# An antibody Fv against a ribbon-helix-helix antitoxin

A glutamate on one of the target's helices lies at the centre of this site, with both antibody chains gathered around it. The target is a ribbon-helix-helix domain protein from Paenibacillaceae, the antitoxin component of a toxin-antitoxin system. Nothing here comes from the bench: the structures and all effects on binding are computed.

Target sequence: MSFDDLLKELQGQKSVQEDPDNISLEKLFNESFMRKHSSHSSFGDFVVKGNFQVETHEDIDNIPDELFDRHVSRETDFPDWKSMLEQAKADHAAAMK

Starting Fv: VH: EVQLVESGGGLVKPGGSLRLSCAASGFTFSKDWMHWVRQAPGKGLEWVSSISYNGKHTYYADSVKGRFTISRDNSGNSLFLQMNSLRVEDTAVYYCAREGELIVGGQNTIALDNWGQGTLVTVSS VL: QSVLTQTPSASGTPGQRVTISCSGSRSNIGKQYVYWFQQFPGAAPQLLIYRNNERPSGVPARFSGSKSDTSASLAISGLRSEDEAHYYCAALDRSIKGYVFGGGTKVTVL

Predicted starting complex, target first:
């Protein structure tokens, strides 16, 4: 195995096939998605509007559903986080084809 | 002063229909989710249906799906429940309830903070 | 079926502490805020506790709520005759996408 082969393998960790349940929030909720479904241009702006500290899916799981779900309902055209997340996953999967 | 006033209850035969109304005043009706909750005589509270602030999302208890339709008129500050194919087990006092936003420690939270007086629906042959 | 389980009754004499339990699941109490409602005979329910342990304006401090895992508790310290009522716990349920209520607890002041 050449040094180049090893380097590609290390760098290729970013090219490993994504698990739909492990796609980062920033990739799922890109600018196109956020502008289509809300008045925000980014997921970061959407989160900051509600005074939430969110970087990962786990951060959202630790927020009581009603706080985040009603924030989603107020700031987007979705009724809750689950609906918003499912649409973003579907859009991301469609874009990968 | 927040007020919710239900109307439209009454006596109806099984299989019949009724339309309940809830008149809202004293708050910005179009900002809040609204709910119907019922209470059979001598029994506990049972959630029936919910509607989002803009009316685009509706939810129903399994016991009423396909028979009941929740709706709202935000310009008229009114909530409605159309009840079709009524059954004896639908006999209850029906309350409308506001899901208000409360600020606690600088954070928004929600609560069913205001309820109407209720309207009685009796389904009997 | 996400019905919350409450003790059906509780009683005490004036000045005593009464505790009401409420048991649910991860789809409701485990991930959601707990609410408590007080209902006097012939009247609509009134919000007593929200956000697990917060009191709306006008609710005396002798009412307190708590939550642990999938269970919740309402305590009434310094029980008074005017506390005789039915008490209901409630939470949103992730599975049914609506509220679930306990069966209610009748508090009797002896």
């Amino acid at each position: 195995m050449s040094f180049d082969d090893l380097l590609k393998e290390l760098q290729g960790q970013k090219s490993v096939q994504e698990d739909p349940d492990n796609i980062s929030l920033e990739k799922l909720f890109n600018e196109s998605f956020m502008r289509k479904h809300s008045s925000h241009s980014s997921f970061g702006d959407f989160v900051v509007k509600g005074n939430f500290q969110v970087e990962t899916h786990e951060d959202i799981d630790n927020i009581p559903d009603e706080l985040f779900d009603r924030h989603v309902s107020r700031e987007t055209d979705f009724p809750d986080w689950k609906s918003m997340l499912e649409q973003a996953k579907a859009d991301h999967a469609a874009a990968m084809k | 002063e927040v007020q919710l006033v239900e109307s439209g209850g009454g006596l109806v035969k099984p299989g019949g229909s009724l339309r309940l109304s809830c008149a809202a005043s004293g708050f910005t009706f179009s900002k809040d989710w609204m709910h119907w909750v019922r209470q059979a005589p001598g029994k506990g509270l049972e959630w029936v249906s919910s509607i989002s602030y803009n009316g685009k999302h509706t939810y129903y208890a399994d016991s009423v799906k396909g028979r009941f339709t929740i709706s709202r008129d935000n310009s008229g500050n009114s909530l409605f429940l159309q009840m079709n194919s009524l059954r004896v087990e639908d006999t209850a006092v029906y309350y409308c309830a506001r899901e208000g936003e409360l600020i606690v420690g600088g954070q928004n939270t929600i609560a069913l903070d205001n309820w109407g007086q209720g309207t009685l629906v009796t389904v009997s042959s | 079926q996400s019905v919350l389980t409450q003790t059906p009754s509780a009683s005490g004499t004036p000045g005593q502490r009464v505790t009401i339990s409420c048991s649910g699941s991860r789809s409701n109490i485990g991930k959601q805020y707990v609410y408590w409602f007080q209902q006097f005979p012939g009247a609509a329910p009134q919000l007593l506790i929200y956000r697990n342990n917060e009191r709306p304006s006008g609710v005396p401090a002798r009412f307190s709520g708590s939550k642990s895992d999938t269970s919740a508790s309402l305590a009434i310290s310094g029980l008074r005759s005017e506390d005789e009522a039915h008490y209901y716990c409630a939470a949103l349920d992730r599975s049914i996408k609506g509220y679930v209520f306990g069966g209610g607890t009748k508090v009797t002041v002896l």

Heavy- and light-chain residues carry the prefixes H: and L:, and target residues have none. Numbering is sequential along each chain.

The glutamate is Glu66. In the starting model, the light chain mainly reads the stretch from Pro64 to Leu67, including acidic Asp65, while the heavy chain reaches basic Arg70 and Arg74 and the loop residue Pro79. Each mutant is built on and compared with the template, meaning the best design so far.

## Mutant 1

Versus the template, tyrosine in place of H:Trp33, glutamine in place of H:His57 and tyrosine in place of L:Arg94 are together predicted to bind worse. No reliable pose emerges. The original residues lie against Arg70, touch Pro79 and form a salt bridge with Asp65, respectively. Tyrosine cannot supply that last charge pair, which may contribute.

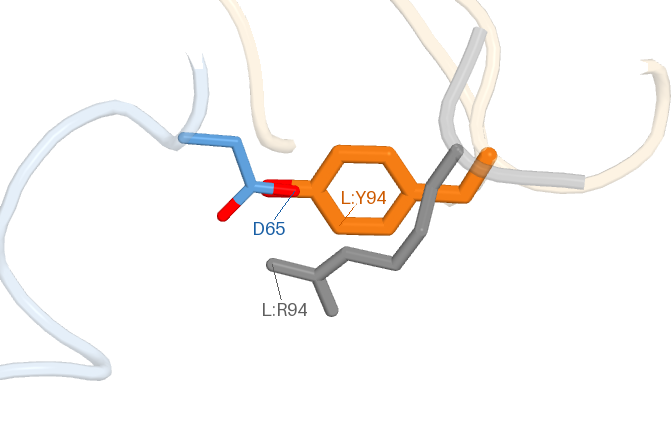
Tyrosine in place of L:Arg94 near Asp65, overlaid on the template's pose, with the old side chain gray, the new one orange and the target blue. In every panel, a dashed line is a polar contact in that particular model; the description keeps to bonds found in a majority of the models.

## Mutant 2

The binder bearing tyrosine in place of H:Trp33, aspartate in place of H:His57 and arginine in place of L:Gln32 is expected to engage the target far less tightly. Its placement is uncertain. In the template, L:Gln32 in CDR-L1 hydrogen-bonds to Asp65 and fits against it. Arginine looks complementary but may be too long, and the smaller ring at H:33 is also suspect.

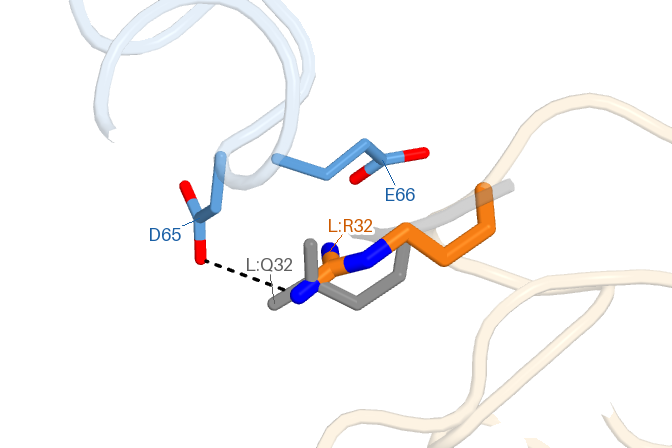
Arginine in place of L:Gln32, with Asp65 and Glu66.

## Mutant 3

Swapping in isoleucine for H:Thr109, alanine for L:Tyr35, isoleucine for L:Leu92 and leucine for L:Arg94 should, by prediction, leave a much weaker binder. The model settles on no pose. H:Thr109 only grazes Leu67, but L:Tyr35 hydrogen-bonds to Glu66, L:Leu92 rests against it, and L:Arg94 pairs with Asp65. Removing polar partners from neighbouring carboxylates is plausibly costly.

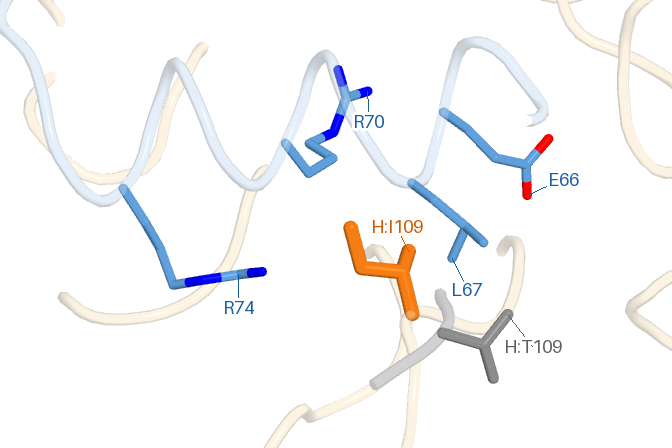
Isoleucine in place of H:Thr109, overlaid on the template's pose near Glu66, Leu67, Arg70 and Arg74.

## Mutant 4

The variant with leucine in place of both H:Tyr53 and H:His57, and tyrosine in place of L:Leu92, may well bind more tightly, the model predicts. In CDR-H2, H:Leu53 gives up a hydrogen bond to the Ser73 backbone, while H:Leu57 keeps the Pro79 contact, a natural match for a nonpolar ring. L:Tyr92 offers Glu66 a broader face. Elsewhere, L:Lys31 gains a bond to the Asp61 backbone, and L:Tyr33 slips off Glu66 and Leu67. The credit cannot be divided, and all three mutations enter the template.

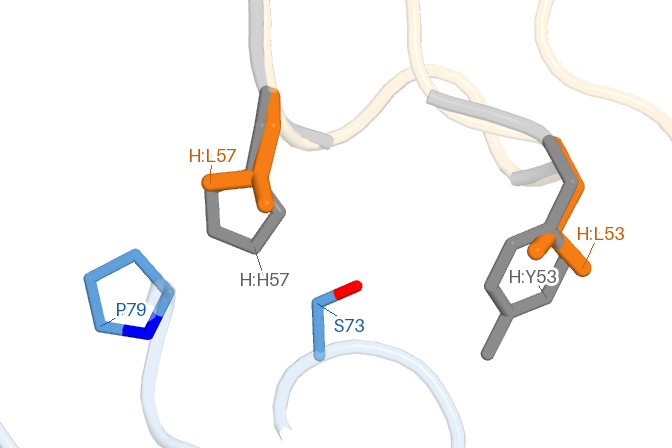
Leucines in place of H:His57 and H:Tyr53 near Pro79 and Ser73, with the old binder overlaid on the new pose.

## Mutant 5

Versus the template, lysine in place of H:Tyr59, leucine in place of H:Asn108, proline in place of H:Ile110 and phenylalanine in place of L:Tyr33 are jointly predicted to bind better.

In CDR-H3, H:Leu108 trades a hydrogen bond to the Gly50 backbone for packing on Arg74. H:Pro110 spans Glu66, Leu67 and Arg70, where isoleucine touches only Glu66. L:Phe33 keeps Pro64 and adds Leu67, while H:Lys59 makes no lasting contact. H:Gln107 also reaches Leu67 and the Asn51 backbone, and H:Leu57 reaches Asp80, although L:Lys97 loses its salt bridge there. Better burial of nonpolar surface, especially Leu67, is a reasonable explanation. All four mutations are carried forward.

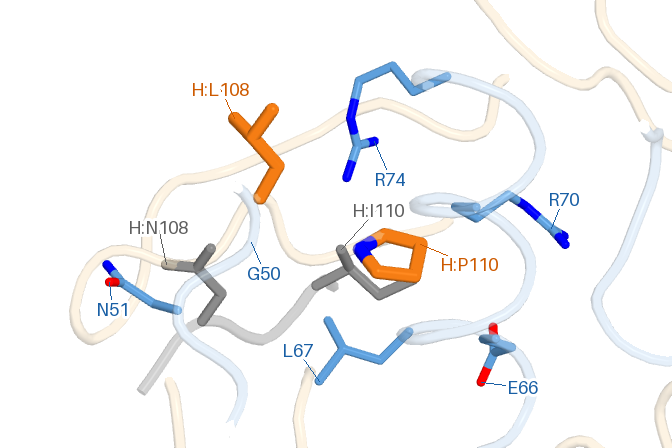
Proline in place of H:Ile110 and leucine in place of H:Asn108, with Gly50, Asn51, Glu66, Leu67, Arg70 and Arg74.

## Mutant 6

The binder bearing valine in place of H:Glu101, aspartate in place of H:Leu108 and glycine in place of L:Arg94 is modelled as engaging less tightly. Valine forfeits the salt bridge to Arg74, though H:Asp108 supplies another. Glycine abandons the bridges to Asp61 and Asp65, and L:Lys31 shifts its own from Asp61 to Asp65. With H:Gln107 and H:Pro110 also leaving Leu67, the compensation seems incomplete.

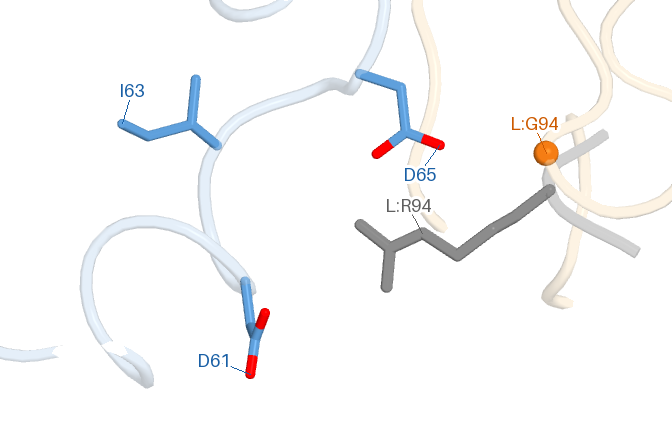
Glycine in place of L:Arg94, with Asp61, Ile63 and Asp65.

## Mutant 7

Swapping in threonine for H:Glu99, leucine for L:Phe33, histidine for L:Tyr35 and arginine for L:Tyr92 leaves a far weaker predicted binder. L:Leu33 and L:His35 preserve their predecessors' contacts, and L:Arg92 exchanges packing on Asp65 for a salt bridge to Asp69. Threonine relieves a like-charge approach to Glu66 but loses the bridge to Arg70, which also parts from H:Trp33. H:Asp32 picks up Arg70, yet the original arrangement probably holds it better.

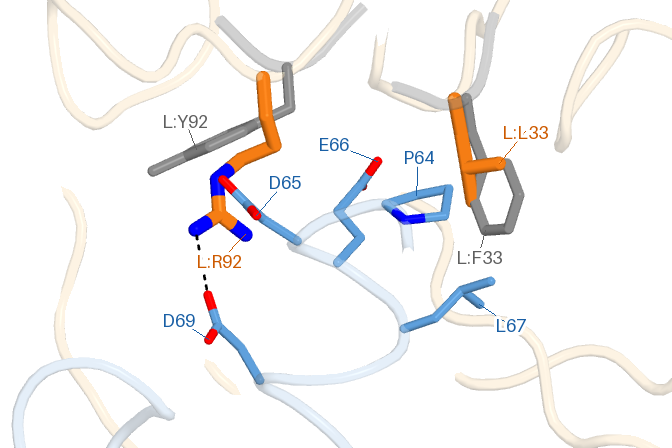
Leucine in place of L:Phe33 and arginine in place of L:Tyr92, with Pro64 through Leu67 and Asp69.

## Mutant 8

The variant with threonine in place of H:Leu57, aspartate in place of H:Gly105 and arginine in place of L:Lys31 may well bind far less tightly, according to the model. Arginine retains lysine's links to Asp61 and Asn62 and adds a backbone bond. H:Asp105 finds no partner, and short H:Thr57 leaves Asp80 and scarcely reaches Pro79. Lost packing may matter, but the contacts hardly explain so large a drop.

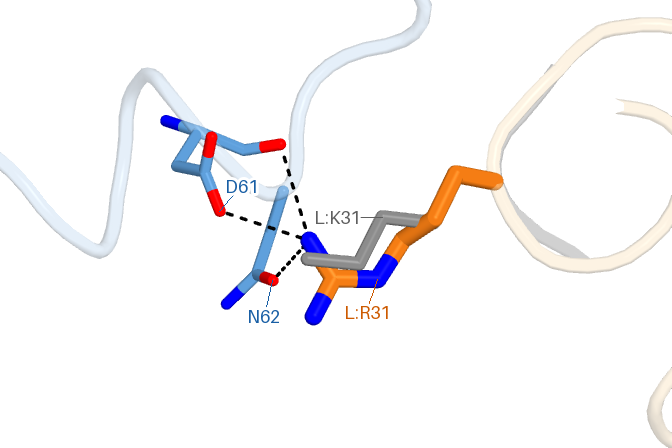
Arginine in place of L:Lys31, with Asp61 and Asn62.

## Mutant 9

Versus the template, tyrosine in place of H:Trp33, aspartate in place of both H:Asn54 and H:Leu108, and arginine in place of L:Lys31 are predicted to bind much worse. There is no dependable pose. H:Asn54 has no stable contact to lose, whereas H:Trp33 and H:Leu108 cover Arg70 and Arg74. Tyrosine at H:33 again accompanies a setback, suggesting that Arg70 prefers the broad indole, though the mutation is never isolated.

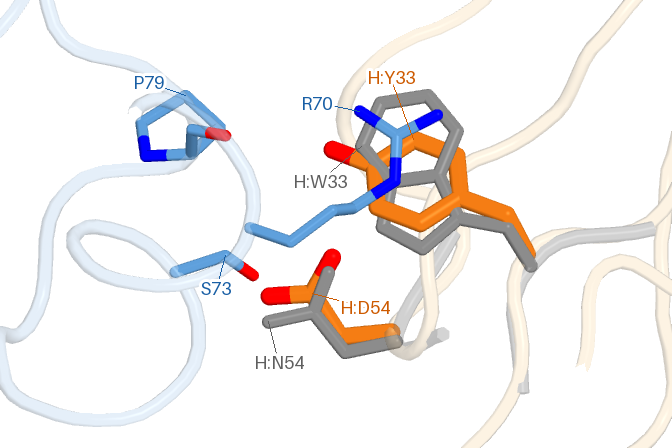
Tyrosine in place of H:Trp33 and aspartate in place of H:Asn54, overlaid on the template's pose near Arg70, Ser73 and Pro79.

## Mutant 10

The binder bearing leucine in place of L:Phe33, glutamate in place of L:Tyr35, tyrosine in place of L:Arg51 and phenylalanine in place of L:Tyr92 is expected to engage far less tightly. It cannot be placed with confidence. L:Arg51 merely brushes Leu67, and the L:33 and L:92 changes stay nonpolar. Glutamate at L:35, however, puts a negative charge where Glu66 has a hydrogen-bond donor, so repulsion is plausible.

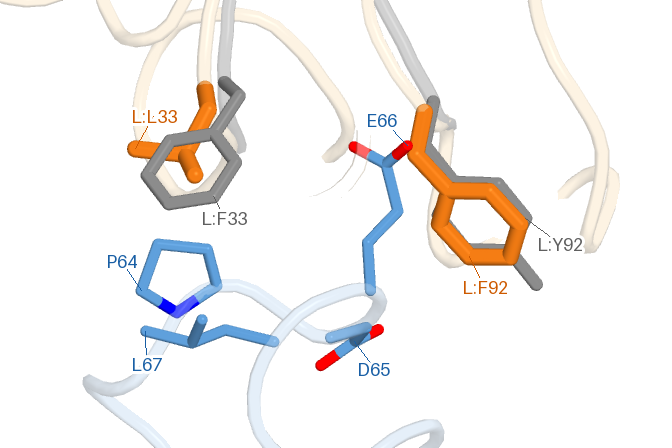
Leucine in place of L:Phe33 and phenylalanine in place of L:Tyr92, overlaid on the template's pose near Pro64 through Leu67.

## Mutant 11

Swapping in aspartate for H:Leu57, tyrosine for H:Glu101 and histidine for L:Tyr92 gives a weaker binder in the calculation. H:Asp57 keeps Pro79 but loses Asp80, whose charge it shares. H:Tyr101 lies against Arg74 without a salt bridge, and L:His92 leaves Asp65 and only skims Glu66. H:Trp33 gains contacts with Ser73 and Pro79, apparently too little to offset these losses and thinner cover on Leu67.

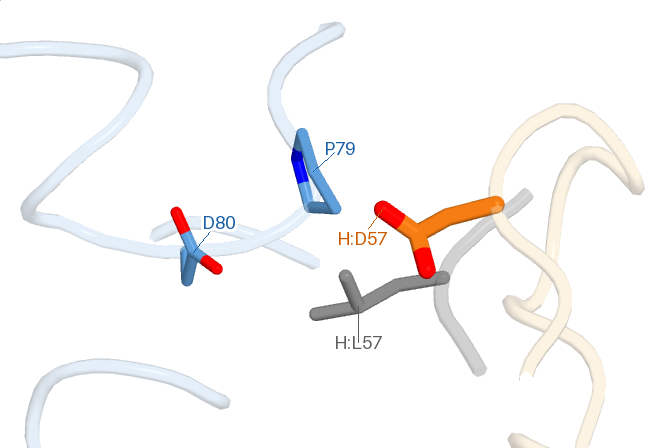
Aspartate in place of H:Leu57, with Pro79 and Asp80.

## Mutant 12

The variant with serine in place of H:Leu57, aspartate in place of H:Gly105 and arginine in place of L:Phe33 is predicted to bind far less tightly. Serine touches Pro79 but not Asp80, and H:Asp105 makes a backbone hydrogen bond to Asn51. L:Arg33 keeps Pro64 but releases Leu67, as does H:Gln107, while L:Lys31 loses its bridge to Asp61. A charged side chain probably suits the Pro64–Leu67 patch poorly.

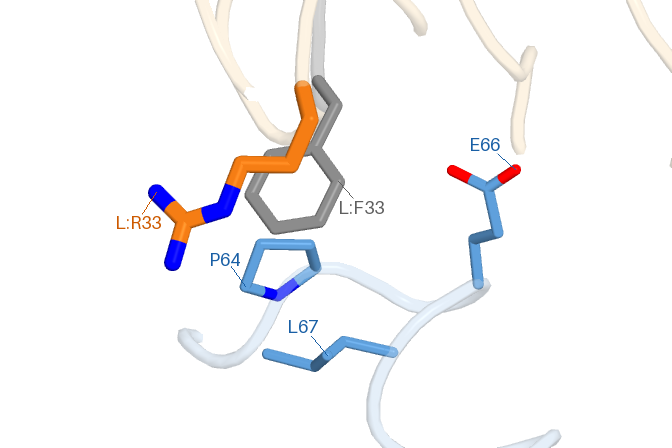
Arginine in place of L:Phe33, with Pro64, Glu66 and Leu67.

## Mutant 13

Versus the template, tryptophan in place of H:Glu99, tyrosine in place of H:Pro110, lysine in place of L:Gln32 and tyrosine in place of L:Phe33 are computed to bind far worse. No convincing complex results. The mutations remove a salt-bridge partner of Arg70 and alter the residues facing Asp65 and Leu67. Large rings at H:99 and H:110 may also crowd the centre of the site.

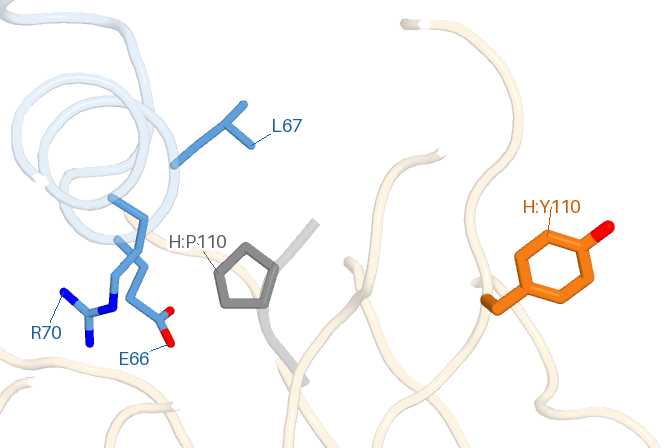
Tyrosine in place of H:Pro110, overlaid on the template's pose near Glu66, Leu67 and Arg70.

## Mutant 14

The binder bearing serine in place of H:Gly105 and tryptophan in place of both L:Arg51 and L:Lys97 is predicted to engage much less tightly. Locally this looks harmless: L:Trp51 packs against Leu67, L:Trp97 removes a positive charge near Lys82, and serine forfeits only a glancing contact with Asn51. The cost may be indirect, since H:Pro110 leaves Leu67 and L:Lys31 loses its bonds to Asp61 and Asn62.

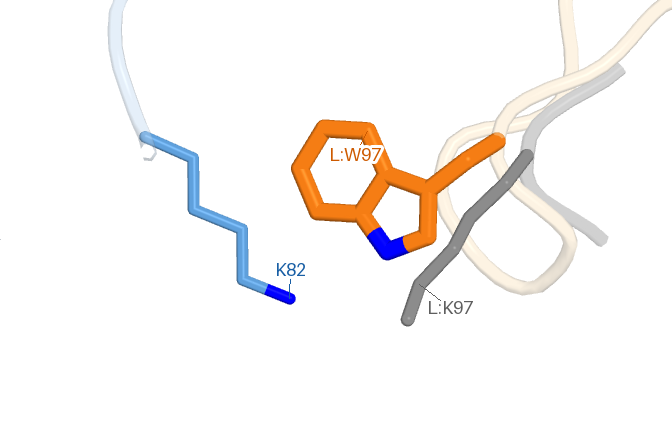
Tryptophan in place of L:Lys97, with Lys82.

## Mutant 15

Swapping in asparagine for H:Gly106, valine for L:Phe33, asparagine for L:Tyr92 and glutamine for L:Arg94 is expected to leave a far weaker binder. The pose is unresolved. Smaller side chains replace the rings covering Pro64 through Leu67, and neutral glutamine cannot reproduce the salt bridges to Asp61 and Asp65. Replacing H:Gly106 might also disturb its backbone bond to Asn51.

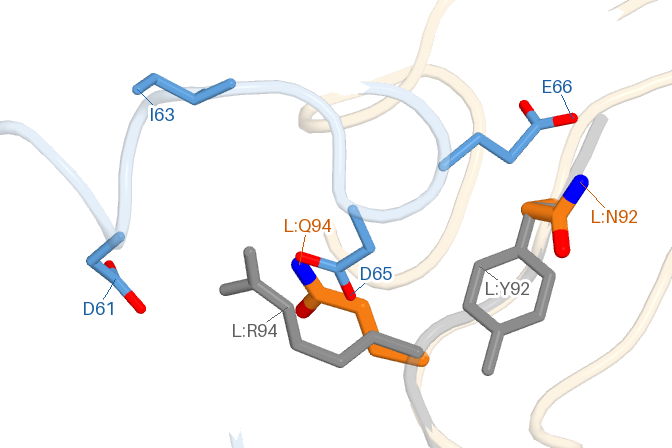
Glutamine in place of L:Arg94 and asparagine in place of L:Tyr92, overlaid on the template's pose near Asp61, Ile63, Asp65 and Glu66.

## Mutant 16

The variant with tyrosine in place of H:Gly105, isoleucine in place of L:Tyr92 and serine in place of L:Tyr99 may well bind less tightly, by prediction. H:Tyr105 grazes Asn51 just as glycine does. In CDR-L3, isoleucine retains Glu66 but loses Asp65, and serine gives up both the hydrogen bond to Glu66 and the packing against it. A hydroxyl seems to need tyrosine's reach here.

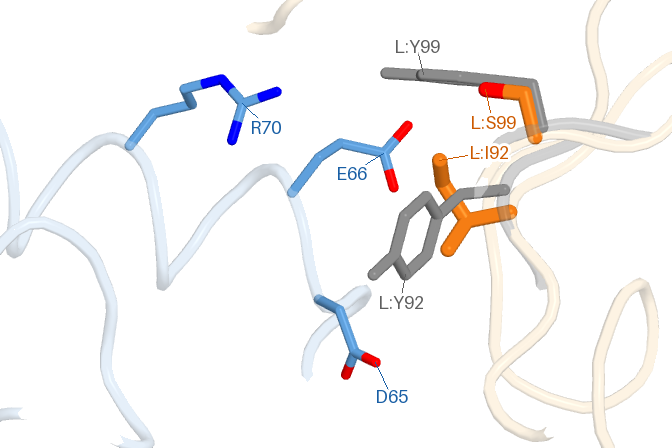
Isoleucine in place of L:Tyr92 and serine in place of L:Tyr99, with Asp65, Glu66 and Arg70.

## Mutant 17

Versus the template, aspartate in place of H:Gly106, tryptophan in place of both L:Phe33 and L:Tyr35, and glutamine in place of L:Tyr99 are predicted to bind far worse. No trustworthy pose is found. Both tyrosines that hydrogen-bond to Glu66 are gone, and the indoles may overfill the space around Pro64, Glu66 and Leu67.

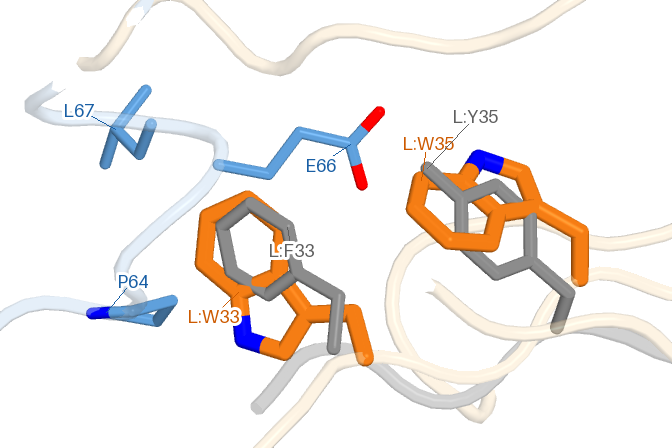
Tryptophans in place of L:Phe33 and L:Tyr35, with Pro64, Glu66 and Leu67.

## Mutant 18

The binder bearing tyrosine in place of H:Lys59, isoleucine in place of H:Pro110, arginine in place of L:Gln32 and tyrosine in place of L:Phe33 is modelled as engaging far less tightly. Its position is indeterminate. Three mutations restore starting residues, possibly undoing the packing on Leu67. The fourth removes the glutamine that bonds to both the side chain and backbone of Asp65, where no mutant with a basic replacement fares well.

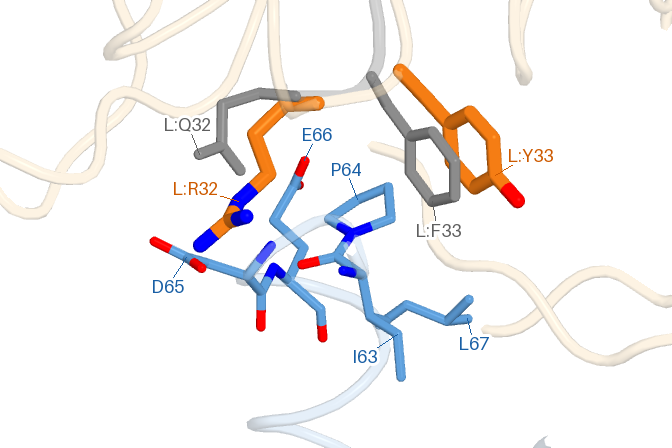
Arginine in place of L:Gln32 and tyrosine in place of L:Phe33, overlaid on the template's pose near Ile63 through Leu67.

## What the target wants

The best design is mutant 5, which includes the mutations of mutant 4. It has a confidently modelled interface and is predicted to bind far better than the starting Fv.

Final Fv: VH: EVQLVESGGGLVKPGGSLRLSCAASGFTFSKDWMHWVRQAPGKGLEWVSSISLNGKLTKYADSVKGRFTISRDNSGNSLFLQMNSLRVEDTAVYYCAREGELIVGGQLTPALDNWGQGTLVTVSS VL: QSVLTQTPSASGTPGQRVTISCSGSRSNIGKQFVYWFQQFPGAAPQLLIYRNNERPSGVPARFSGSKSDTSASLAISGLRSEDEAHYYCAAYDRSIKGYVFGGGTKVTVL

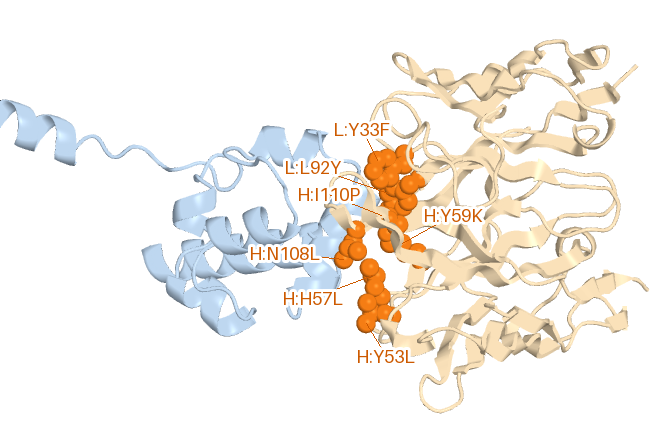
The final complex, with the target pale blue, the binder pale orange and side chains that differ from the start as orange spheres.

Because mutations always arrive in groups, preferences at single positions are inferences. The predictions favor enclosing Glu66 with tyrosines, L:Tyr35 and L:Tyr99 donating hydrogen bonds and L:Tyr92 packing alongside. Asp61 and Asp65 suit positive charges at L:Lys31 and L:Arg94, with neutral L:Gln32 bonding to Asp65. Arg70 and Arg74 each suit an acid plus a packing partner: H:Glu99 with H:Trp33, and H:Glu101 with H:Leu108.

The nonpolar surfaces appear to want well-fitted hydrophobes, with L:Phe33 on Pro64 and Leu67, compact H:Pro110 against the helix and H:Leu57 on Pro79. H:Gly106 and H:Gln107 add hydrogen bonds to Asn51.

The predictions argue against stripping polar partners from the acidic patch, putting charge or extra bulk on its nonpolar neighbours, and uncovering Leu67. A new salt bridge or the relief of a like-charge approach does not appear to repay the loss of these contacts.